The target is Immunity protein 51 from Isosphaeraceae, or possibly one domain of it: MGGEAYFVAPDACPRRSVSDHVQQLTATGYPCREEADEWGHWVVFDGLESTLNFTVEEGVAVFATFEMAVMNDPPELFDAVERAFAEAGWETGPVEEG

The starting binder is a nanobody (VHH): EVQLVESGGGVVQPGGSLRLSCVASRIPSKPPVMAWYRQTPGNQRDWLATISDTGLKVYADSVKGRFTVSRDNAKNTVYLQMNSLRPEDTALYYCRDEAFRYWGQGTLVTVSS

Computed backbone of the complex, before any changes:
């Protein structure tokens, strides 16, 4: 139960790893850590239920899906996540239709 | 429990085309963000393409211009159109709901003369 958002690194965006994003997010007041498995790059926030799933190409994060636990986590988390991605030069929402 | 079934794989010659399908067994309350991956034996799965609920499409550099992801939400189906296939595209292809940590069995694509 919750919401979903996504973020996209444009082609001109500086190349950043998942670790770079974790460091930035932690610095904004929401400590988090990567729980990578061989299929994905998941980021969990300490004491919270929301998660990020990063898509990585050759070590570079290119897309992220944010699963919000809107019933259990503070809504301010989404604002912080959105701001962190915006500061990284990423875009939120649709770019083209299928 | 949502299950994803990949299909449409087969044997094609270099330069050929295939269209893969990914059908979910249950209809979620909203269309999920879906992605395609492929895997060769002994290697990690490689990300190929992602399609969002609103039709945003993102592609790996290795397949840009050759592969197109699309979706038909009325059929709860996501497609991967693969053109200009090369022997290095030979792999087991998977779709995945990016909100969940599970994989289907995949569909095999073999590109050989």
């Amino acid at each position: 139960m919750g919401g979903e958002a996504y973020f996209v690194a444009p082609d001109a965006c500086p190349r950043r790893s998942v670790s770079d994003h974790v460091q930035q997010l932690t610095a904004t007041g929401y400590p988090c850590r990567e729980e990578a498995d061989e299929w994905g790059h998941w980021v969990v926030f300490d004491g919270l239920e929301s998660t990020l799933n990063f898509t990585v190409e050759e070590g570079v994060a290119v897309f992220a899906t944010f699963e919000m636990a809107v019933m259990n986590d503070p809504p301010e988390l989404f604002d912080a996540v959105e701001r962190a991605f915006a500061e990284a030069g990423w875009e939120t929402g649709p770019v083209e239709e299928g | 429990e949502v299950q994803l079934v990949e299909s449409g794989g087969g044997v094609v010659q270099p330069g050929g085309s295939l269209r893969l399908s990914c059908v979910a067994s249950r209809i979620p309350s909203k269309p999920p963000v879906m992605a395609w991956y492929r895997q060769t034996p002994g290697n990690q799965r490689d990300w190929l393409a992602t399609i969002s609920d609103t039709g945003l499409k993102v592609y790996a550099d290795s397949v840009k211009g050759r592969f197109t992801v699309s979706r038909d939400n009325a059929k709860n189906t996501v497609y991967l159109q693969m053109n200009s296939l090369r022997p290095e595209d030979t792999a087991l292809y998977y779709c995945r709901d990016e909100a969940f940590r599970y994989w289907g069995q995949g569909t095999l694509v073999t590109v050989s003369s």

The site is a set of target strands and their neighboring loops. The binder's CDR2 lies against target Tyr6 and Phe63, its framework meets Thr55, Glu57 and Val62, and its CDR3 reaches Trp39, Trp42 and nearby acidic residues. Numbering is sequential along each chain and follows no antibody scheme. All structures here, and the effect of every mutation, are computed rather than measured. Each variant is made from the current lead, the best design so far, and compared with it.

We begin with V58I in CDR2, where the binder's valine packs against target Phe63. The variant is expected to be a stronger binder and becomes the current lead. Isoleucine has the same partner, and its extra carbon probably fills the space beside the ring more completely.

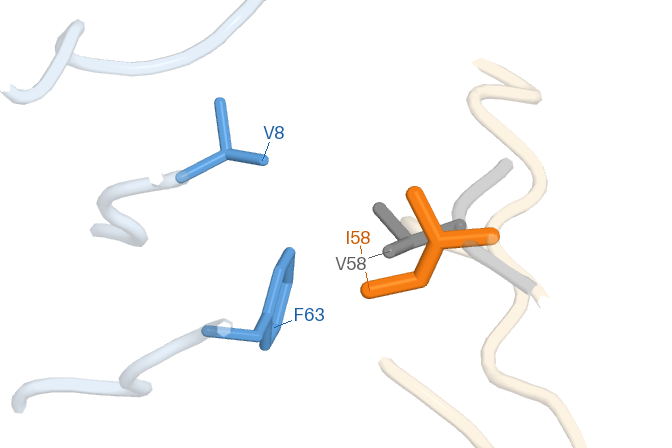
V58I near target Val8 and Phe63, with the old side chain in gray, the new one in orange and target residues in blue. Throughout, dashed lines are the polar contacts of just the one model drawn; the text counts only contacts that most of the models share.

Y102V replaces a CDR3 tyrosine that only grazes target Trp39. A weaker binder is expected, so the tyrosine stays. Valine makes no steady target contact, and although binder Glu98 gains a hydrogen bond to target Asn53, binder Trp103 loses one to the backbone of target Glu38. The tyrosine may help position its neighbors.

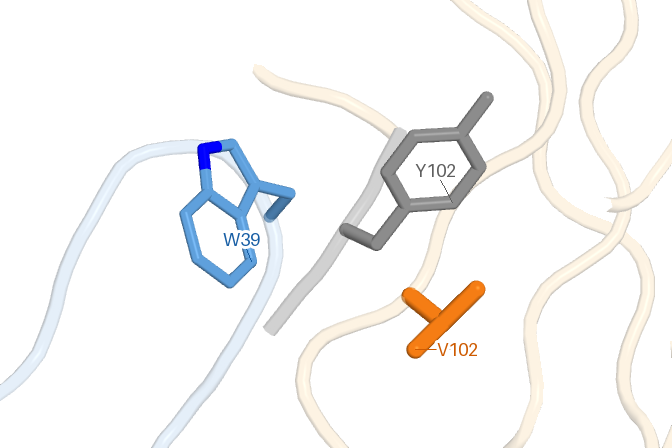
Y102V beside target Trp39.

D53R reverses the charge of a CDR2 residue in marginal contact with target Tyr6. This variant is expected to be a much weaker binder and is dropped. It cannot be placed on the target with confidence, so contacts offer no explanation. Aspartate may support the loop's shape, or arginine may be too large.

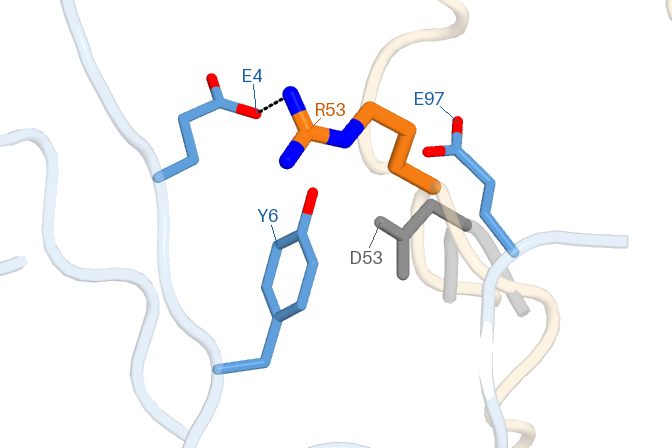
D53R with target Glu4, Tyr6 and Glu97.

Next door, T54D changes a binder threonine that hydrogen-bonds to target Tyr6 and packs against Pro94. The result is expected to be a stronger binder and takes over as the current lead. Aspartate keeps both interactions and also packs on Tyr6, while binder Ser52 loses its hydrogen bond to that tyrosine and binder Asp61 its packing on target Glu57. A carboxylate is a good acceptor for a tyrosine hydroxyl, which may outweigh those losses.

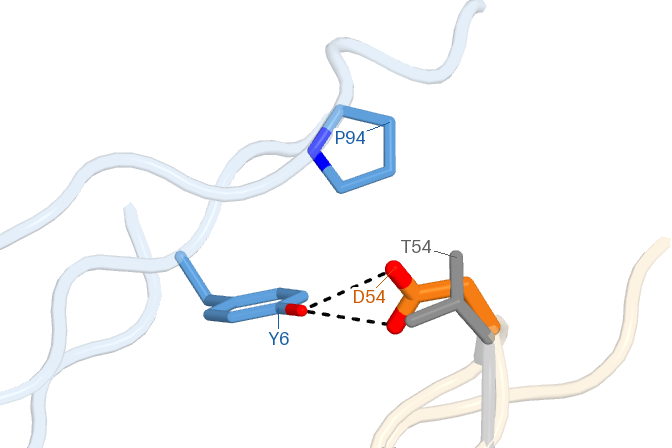
T54D with target Tyr6 and Pro94.

L56R puts a charge in place of a CDR2 leucine that rests on target Tyr6 and Val8. We expect a weaker binder, and leucine is retained. Arginine still packs on Tyr6 and forms a salt bridge with target Glu91, but it leaves Val8. An exposed ion pair apparently does not repay the lost hydrophobic contact.

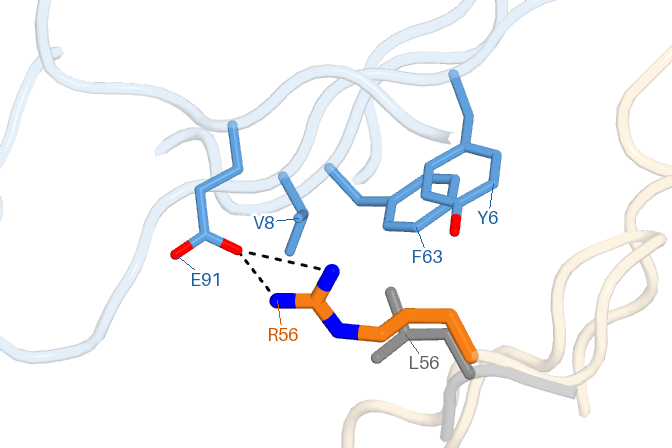
L56R among target Tyr6, Val8, Phe63 and Glu91.

I58Y introduces a ring where the binder's isoleucine meets target Phe63. The expected binder is far weaker, and the current lead stands. Tyrosine reaches target Tyr6, Val8 and Phe63, and binder Ser52 regains its hydrogen bond, but binder Leu56 loses its packing on Tyr6 and Val8. The ring seems to gain its contacts by displacing a neighbor.

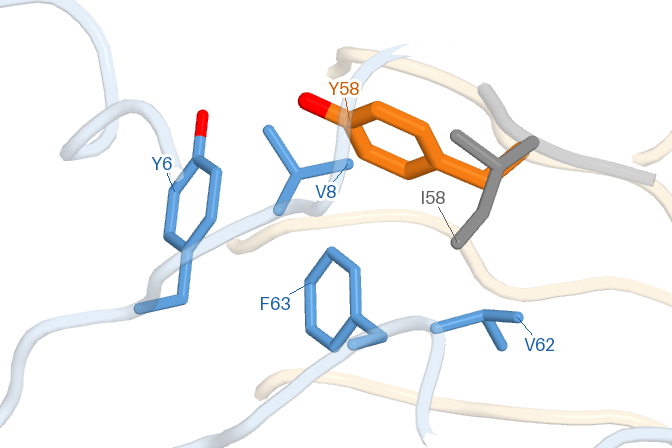
I58Y among target Tyr6, Val8, Val62 and Phe63.

L56F tries a ring in place of the binder leucine lying on target Tyr6 and Val8. The variant is expected to be about as strong a binder and is not adopted. Phenylalanine keeps both partners and adds target Phe63 and Val95, while the Ser52 hydrogen bond returns. There is evidently room for a larger hydrophobe, though touching more of the target brings no predicted gain.

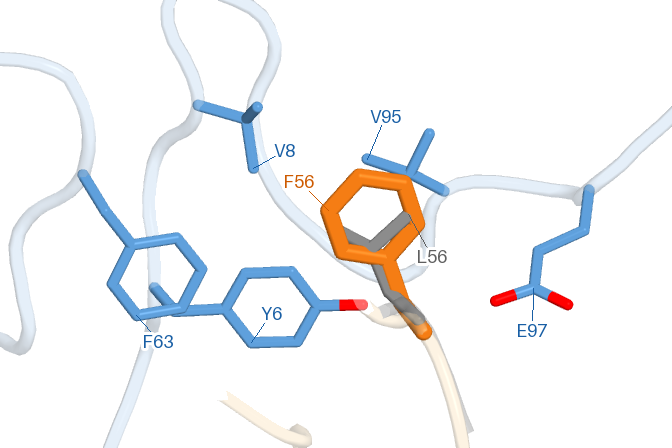
L56F with target Tyr6, Val8, Phe63, Val95 and Glu97.

In CDR1, K30N removes a lysine that lies against target Glu97 in the current lead. Predicted binding is essentially unchanged, and the lead remains. Asparagine finds no steady partner, and binder Arg101 loses its salt bridge to target Asp37. Neither lost contact appears essential.

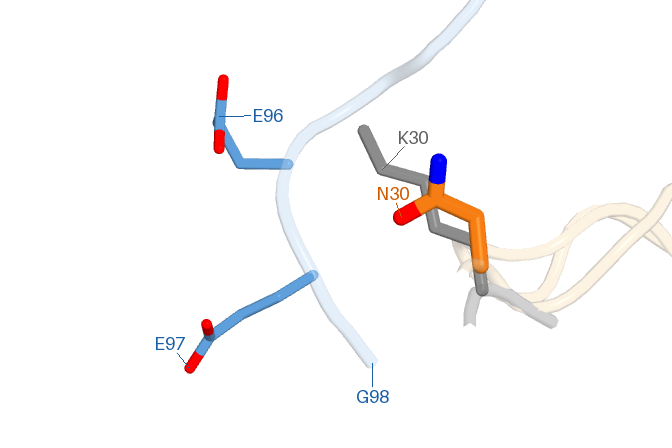
K30N near target Glu96, Glu97 and Gly98.

R101Y alters that CDR3 arginine, which forms salt bridges with target Glu35 and Asp37 and packs on Trp39 and Trp42. A much weaker binder is expected, so arginine stays. Tyrosine packs on target Trp42 and Asn53 and hydrogen-bonds to the latter, but the salt bridges and the Trp39 contact are gone, as is the bond from binder Trp103 to target Glu38. A neutral ring seems a poor substitute for a cation among these acids.

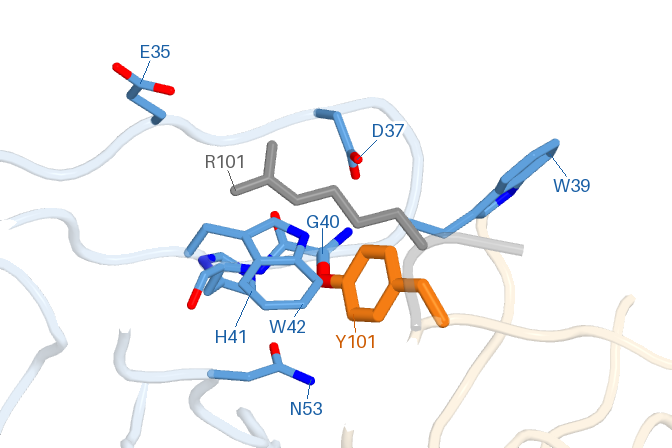
R101Y with target Glu35, Asp37, Trp39, Trp42 and Asn53.

R101E puts a negative charge in place of the same arginine, between the target's acids and tryptophans. It is expected to be a far weaker binder and is set aside. No reliable binding geometry emerges, and repulsion from target Glu35 and Asp37 is a plausible cause.

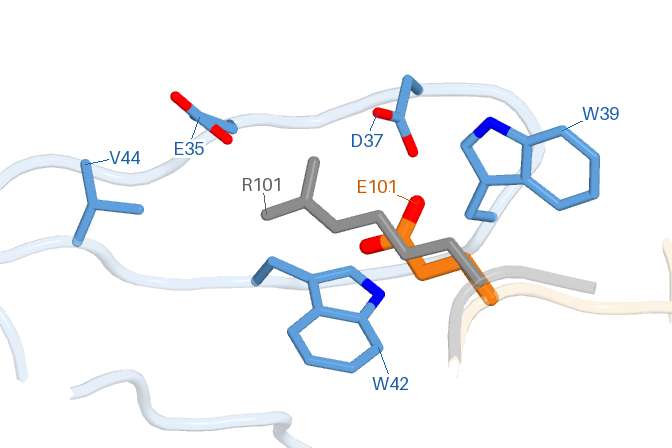
R101E laid onto the current lead's pose, with target Glu35, Asp37, Trp39, Trp42 and Val44.

R101V exchanges the arginine, with its salt bridges and tryptophan packing, for a small hydrophobe. Again we expect a much weaker binder and keep the lead. Valine still touches target Trp39 and Trp42, but it cannot pair with the acids, and the Trp103 hydrogen bond is lost. Contact with the tryptophans alone appears insufficient.

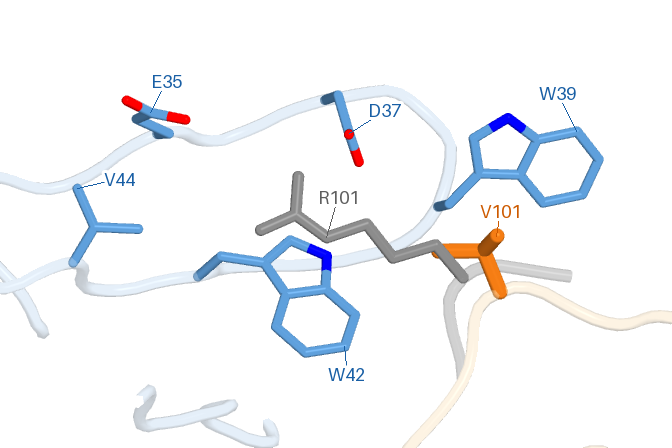
R101V with target Glu35, Asp37, Trp39, Trp42 and Val44.

A99F enlarges a CDR3 alanine that only brushes target Glu4, Trp42 and Glu67. This variant is expected to be a stronger binder and becomes the current lead. Phenylalanine packs on target Glu4, Thr65 and Phe66. Elsewhere, binder Arg26 gains a salt bridge to target Glu4, binder Leu56 reaches target Phe63, and binder Asp61 packs on target Glu57 again. The ring probably fills vacant space and helps seat the whole nanobody.

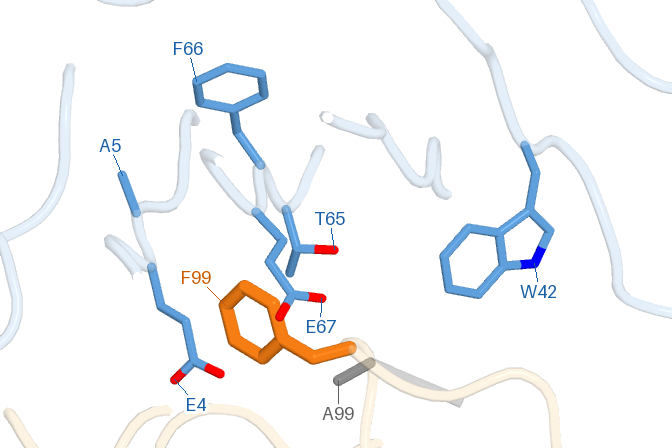
A99F with target Glu4, Ala5, Trp42, Thr65, Phe66 and Glu67.

S29D adds a charge at a CDR1 serine that has no steady contact with the target. We expect a binder of similar strength, and the mutation is not kept. Aspartate also lacks a partner, which probably explains the indifference.

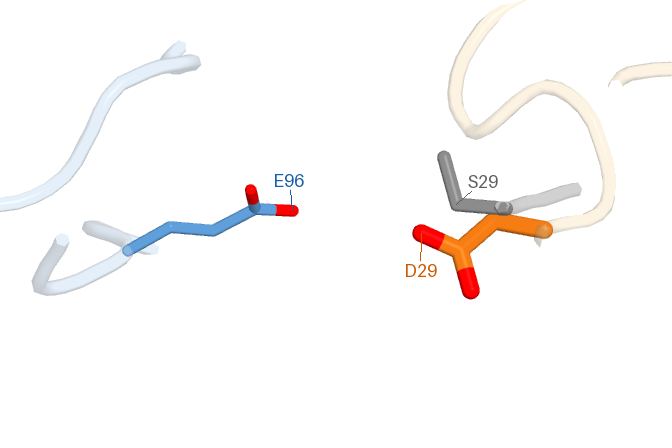
S29D near target Glu96.

L56I swaps the binder's leucine, now packed on target Tyr6, Val8 and Phe63, for its isomer. The variant is expected to be a weaker binder, so leucine remains. Isoleucine only skims Tyr6, and binder Asp61 loses its packing on target Glu57. Leucine and phenylalanine both branch farther from the backbone, which likely lets them cover a hydrophobic patch that isoleucine misses.

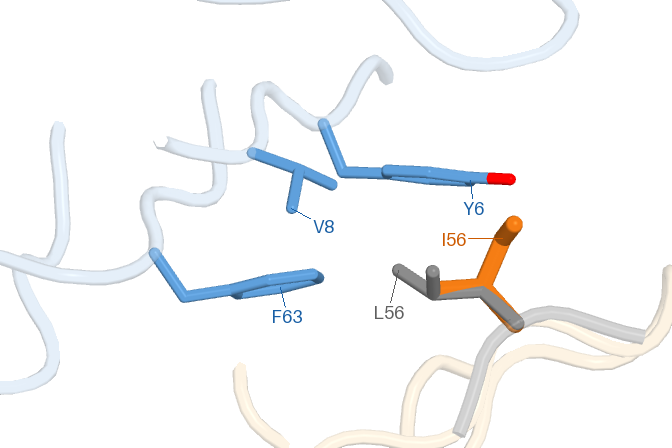
L56I with target Tyr6, Val8 and Phe63.

I58V returns the binder residue on target Phe63 to its original valine. A far weaker binder is expected, and isoleucine is kept. Valine hardly reaches target Val8 and Phe63. The Ser52 hydrogen bond reappears, but binder Val33, Phe99 and Arg101 lose contacts with target Thr65, Phe66 and Glu35, respectively. One carbon here seems to influence seating across the interface.

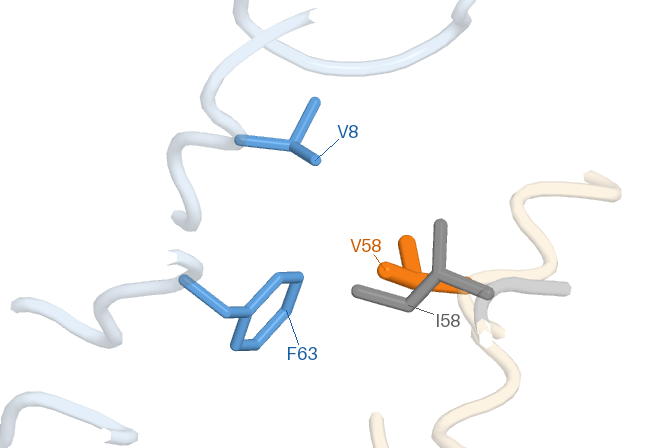
I58V beside target Val8 and Phe63.

S52T adds a methyl group to the CDR2 serine that packs on target Tyr6. Expected binding stays about level, and the lead is unchanged. Threonine touches both Tyr6 and Phe63, while binder Leu56 loses Phe63, so one contact may simply be traded for another.

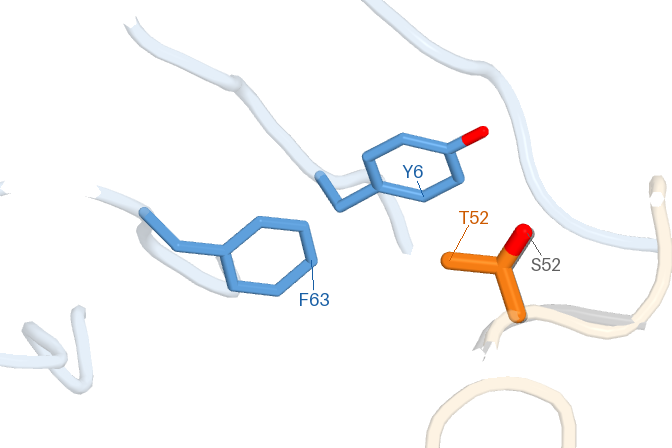
S52T with target Tyr6 and Phe63.

F99W enlarges the CDR3 ring that sits on target Glu4, Thr65 and Phe66. The result is expected to be a much weaker binder and is discarded. Tryptophan keeps Glu4 and Thr65 but loses Phe66, and the nanobody shifts on the target. The contacts that binder Arg26, Leu56 and Asp61 gained with A99F all disappear. A space that alanine underfills is apparently too tight for an indole.

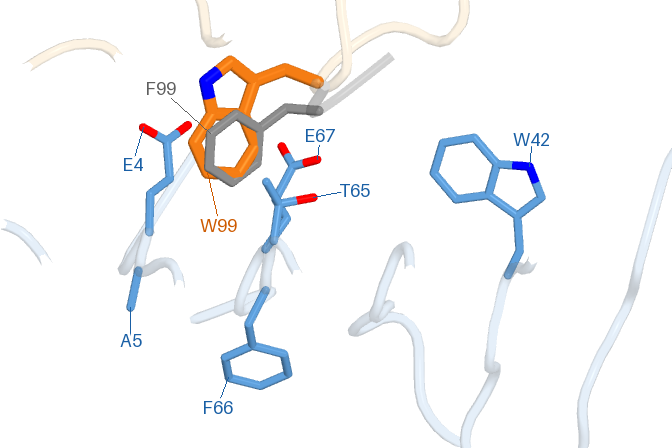
F99W with target Glu4, Ala5, Trp42, Thr65, Phe66 and Glu67.

V33I lengthens a CDR1 valine that packs on target Tyr6, Phe63 and Thr65. It is expected to be neither a stronger nor a weaker binder, and valine stays. Isoleucine keeps the same partners, while binder Phe99 gains target Glu67 and binder Leu56 loses target Phe63. These small adjustments seem to cancel.

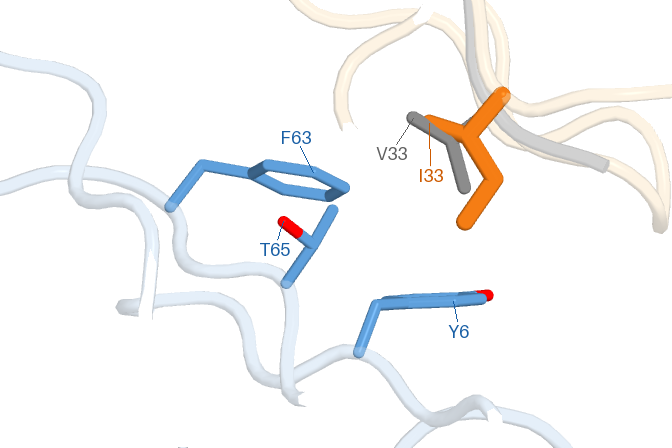
V33I with target Tyr6, Phe63 and Thr65.

R101G removes the binder side chain that, in the current lead, pairs with target Glu35 and packs on Trp39 and Trp42. We expect a far weaker binder and retain arginine. Glycine scarcely contacts Trp42, and both the Arg26 salt bridge and the Trp103 hydrogen bond are lost. New hydrogen bonds from binder Arg96 and Glu98 to target Asn53, and packing of binder Phe99 on target Ala5, do not compensate. Taken together, the substitutions suggest that this position needs both positive charge and reach.

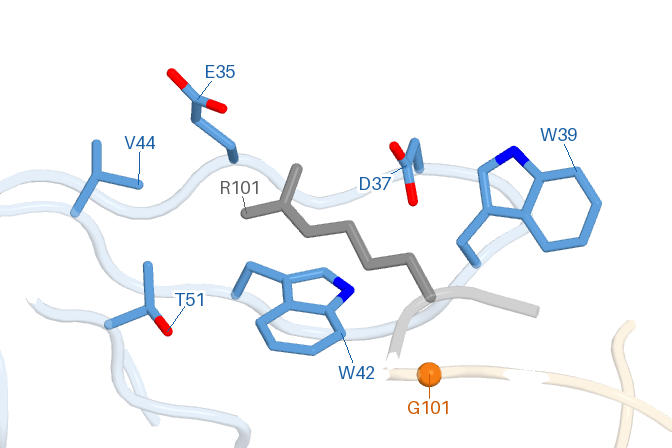
R101G with target Glu35, Asp37, Trp39, Trp42, Val44 and Thr51.

The best design overall carries V58I, T54D and A99F. Its interface is predicted with confidence, and it is expected to be a much stronger binder than the starting nanobody.

Its sequence is: EVQLVESGGGVVQPGGSLRLSCVASRIPSKPPVMAWYRQTPGNQRDWLATISDDGLKIYADSVKGRFTVSRDNAKNTVYLQMNSLRPEDTALYYCRDEFFRYWGQGTLVTVSS

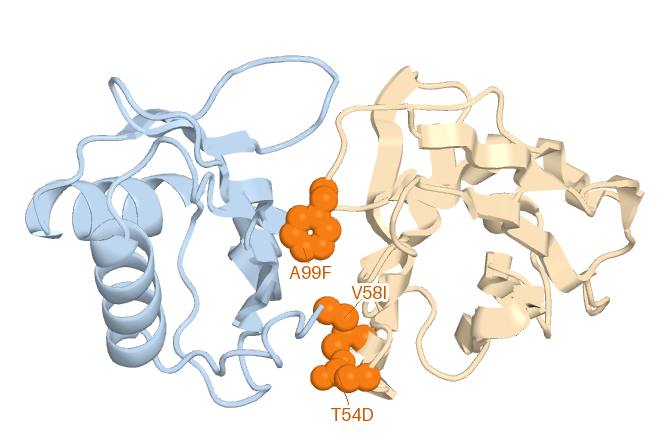
The final complex, with the target in pale blue, the binder in pale orange and side chains that differ from the start as orange spheres.

Against this target, the predictions favor closely fitted hydrophobic packing over target Tyr6, Val8 and Phe63. In the binder, that means isoleucine at 58, leucine or phenylalanine at 56, and valine or isoleucine at 33. At the edge of this patch, they favor Asp54 as a hydrogen-bond partner for target Tyr6. In CDR3, they favor Phe99 against target Glu4, Thr65 and Phe66, and Arg101 spanning target Glu35, Trp39 and Trp42. Binder Trp47, Arg96, Glu98 and Trp103 also line the modelled interface, but were never varied.

The predictions disfavor every tested replacement of binder Arg101, valine or tyrosine at 58, tryptophan at 99, and arginine or isoleucine at 56. They also favor keeping binder Asp53 and Tyr102 over the alternatives tried, although both hardly touch the target. Positions 29, 30 and 52 tolerate the changes tested without predicted benefit.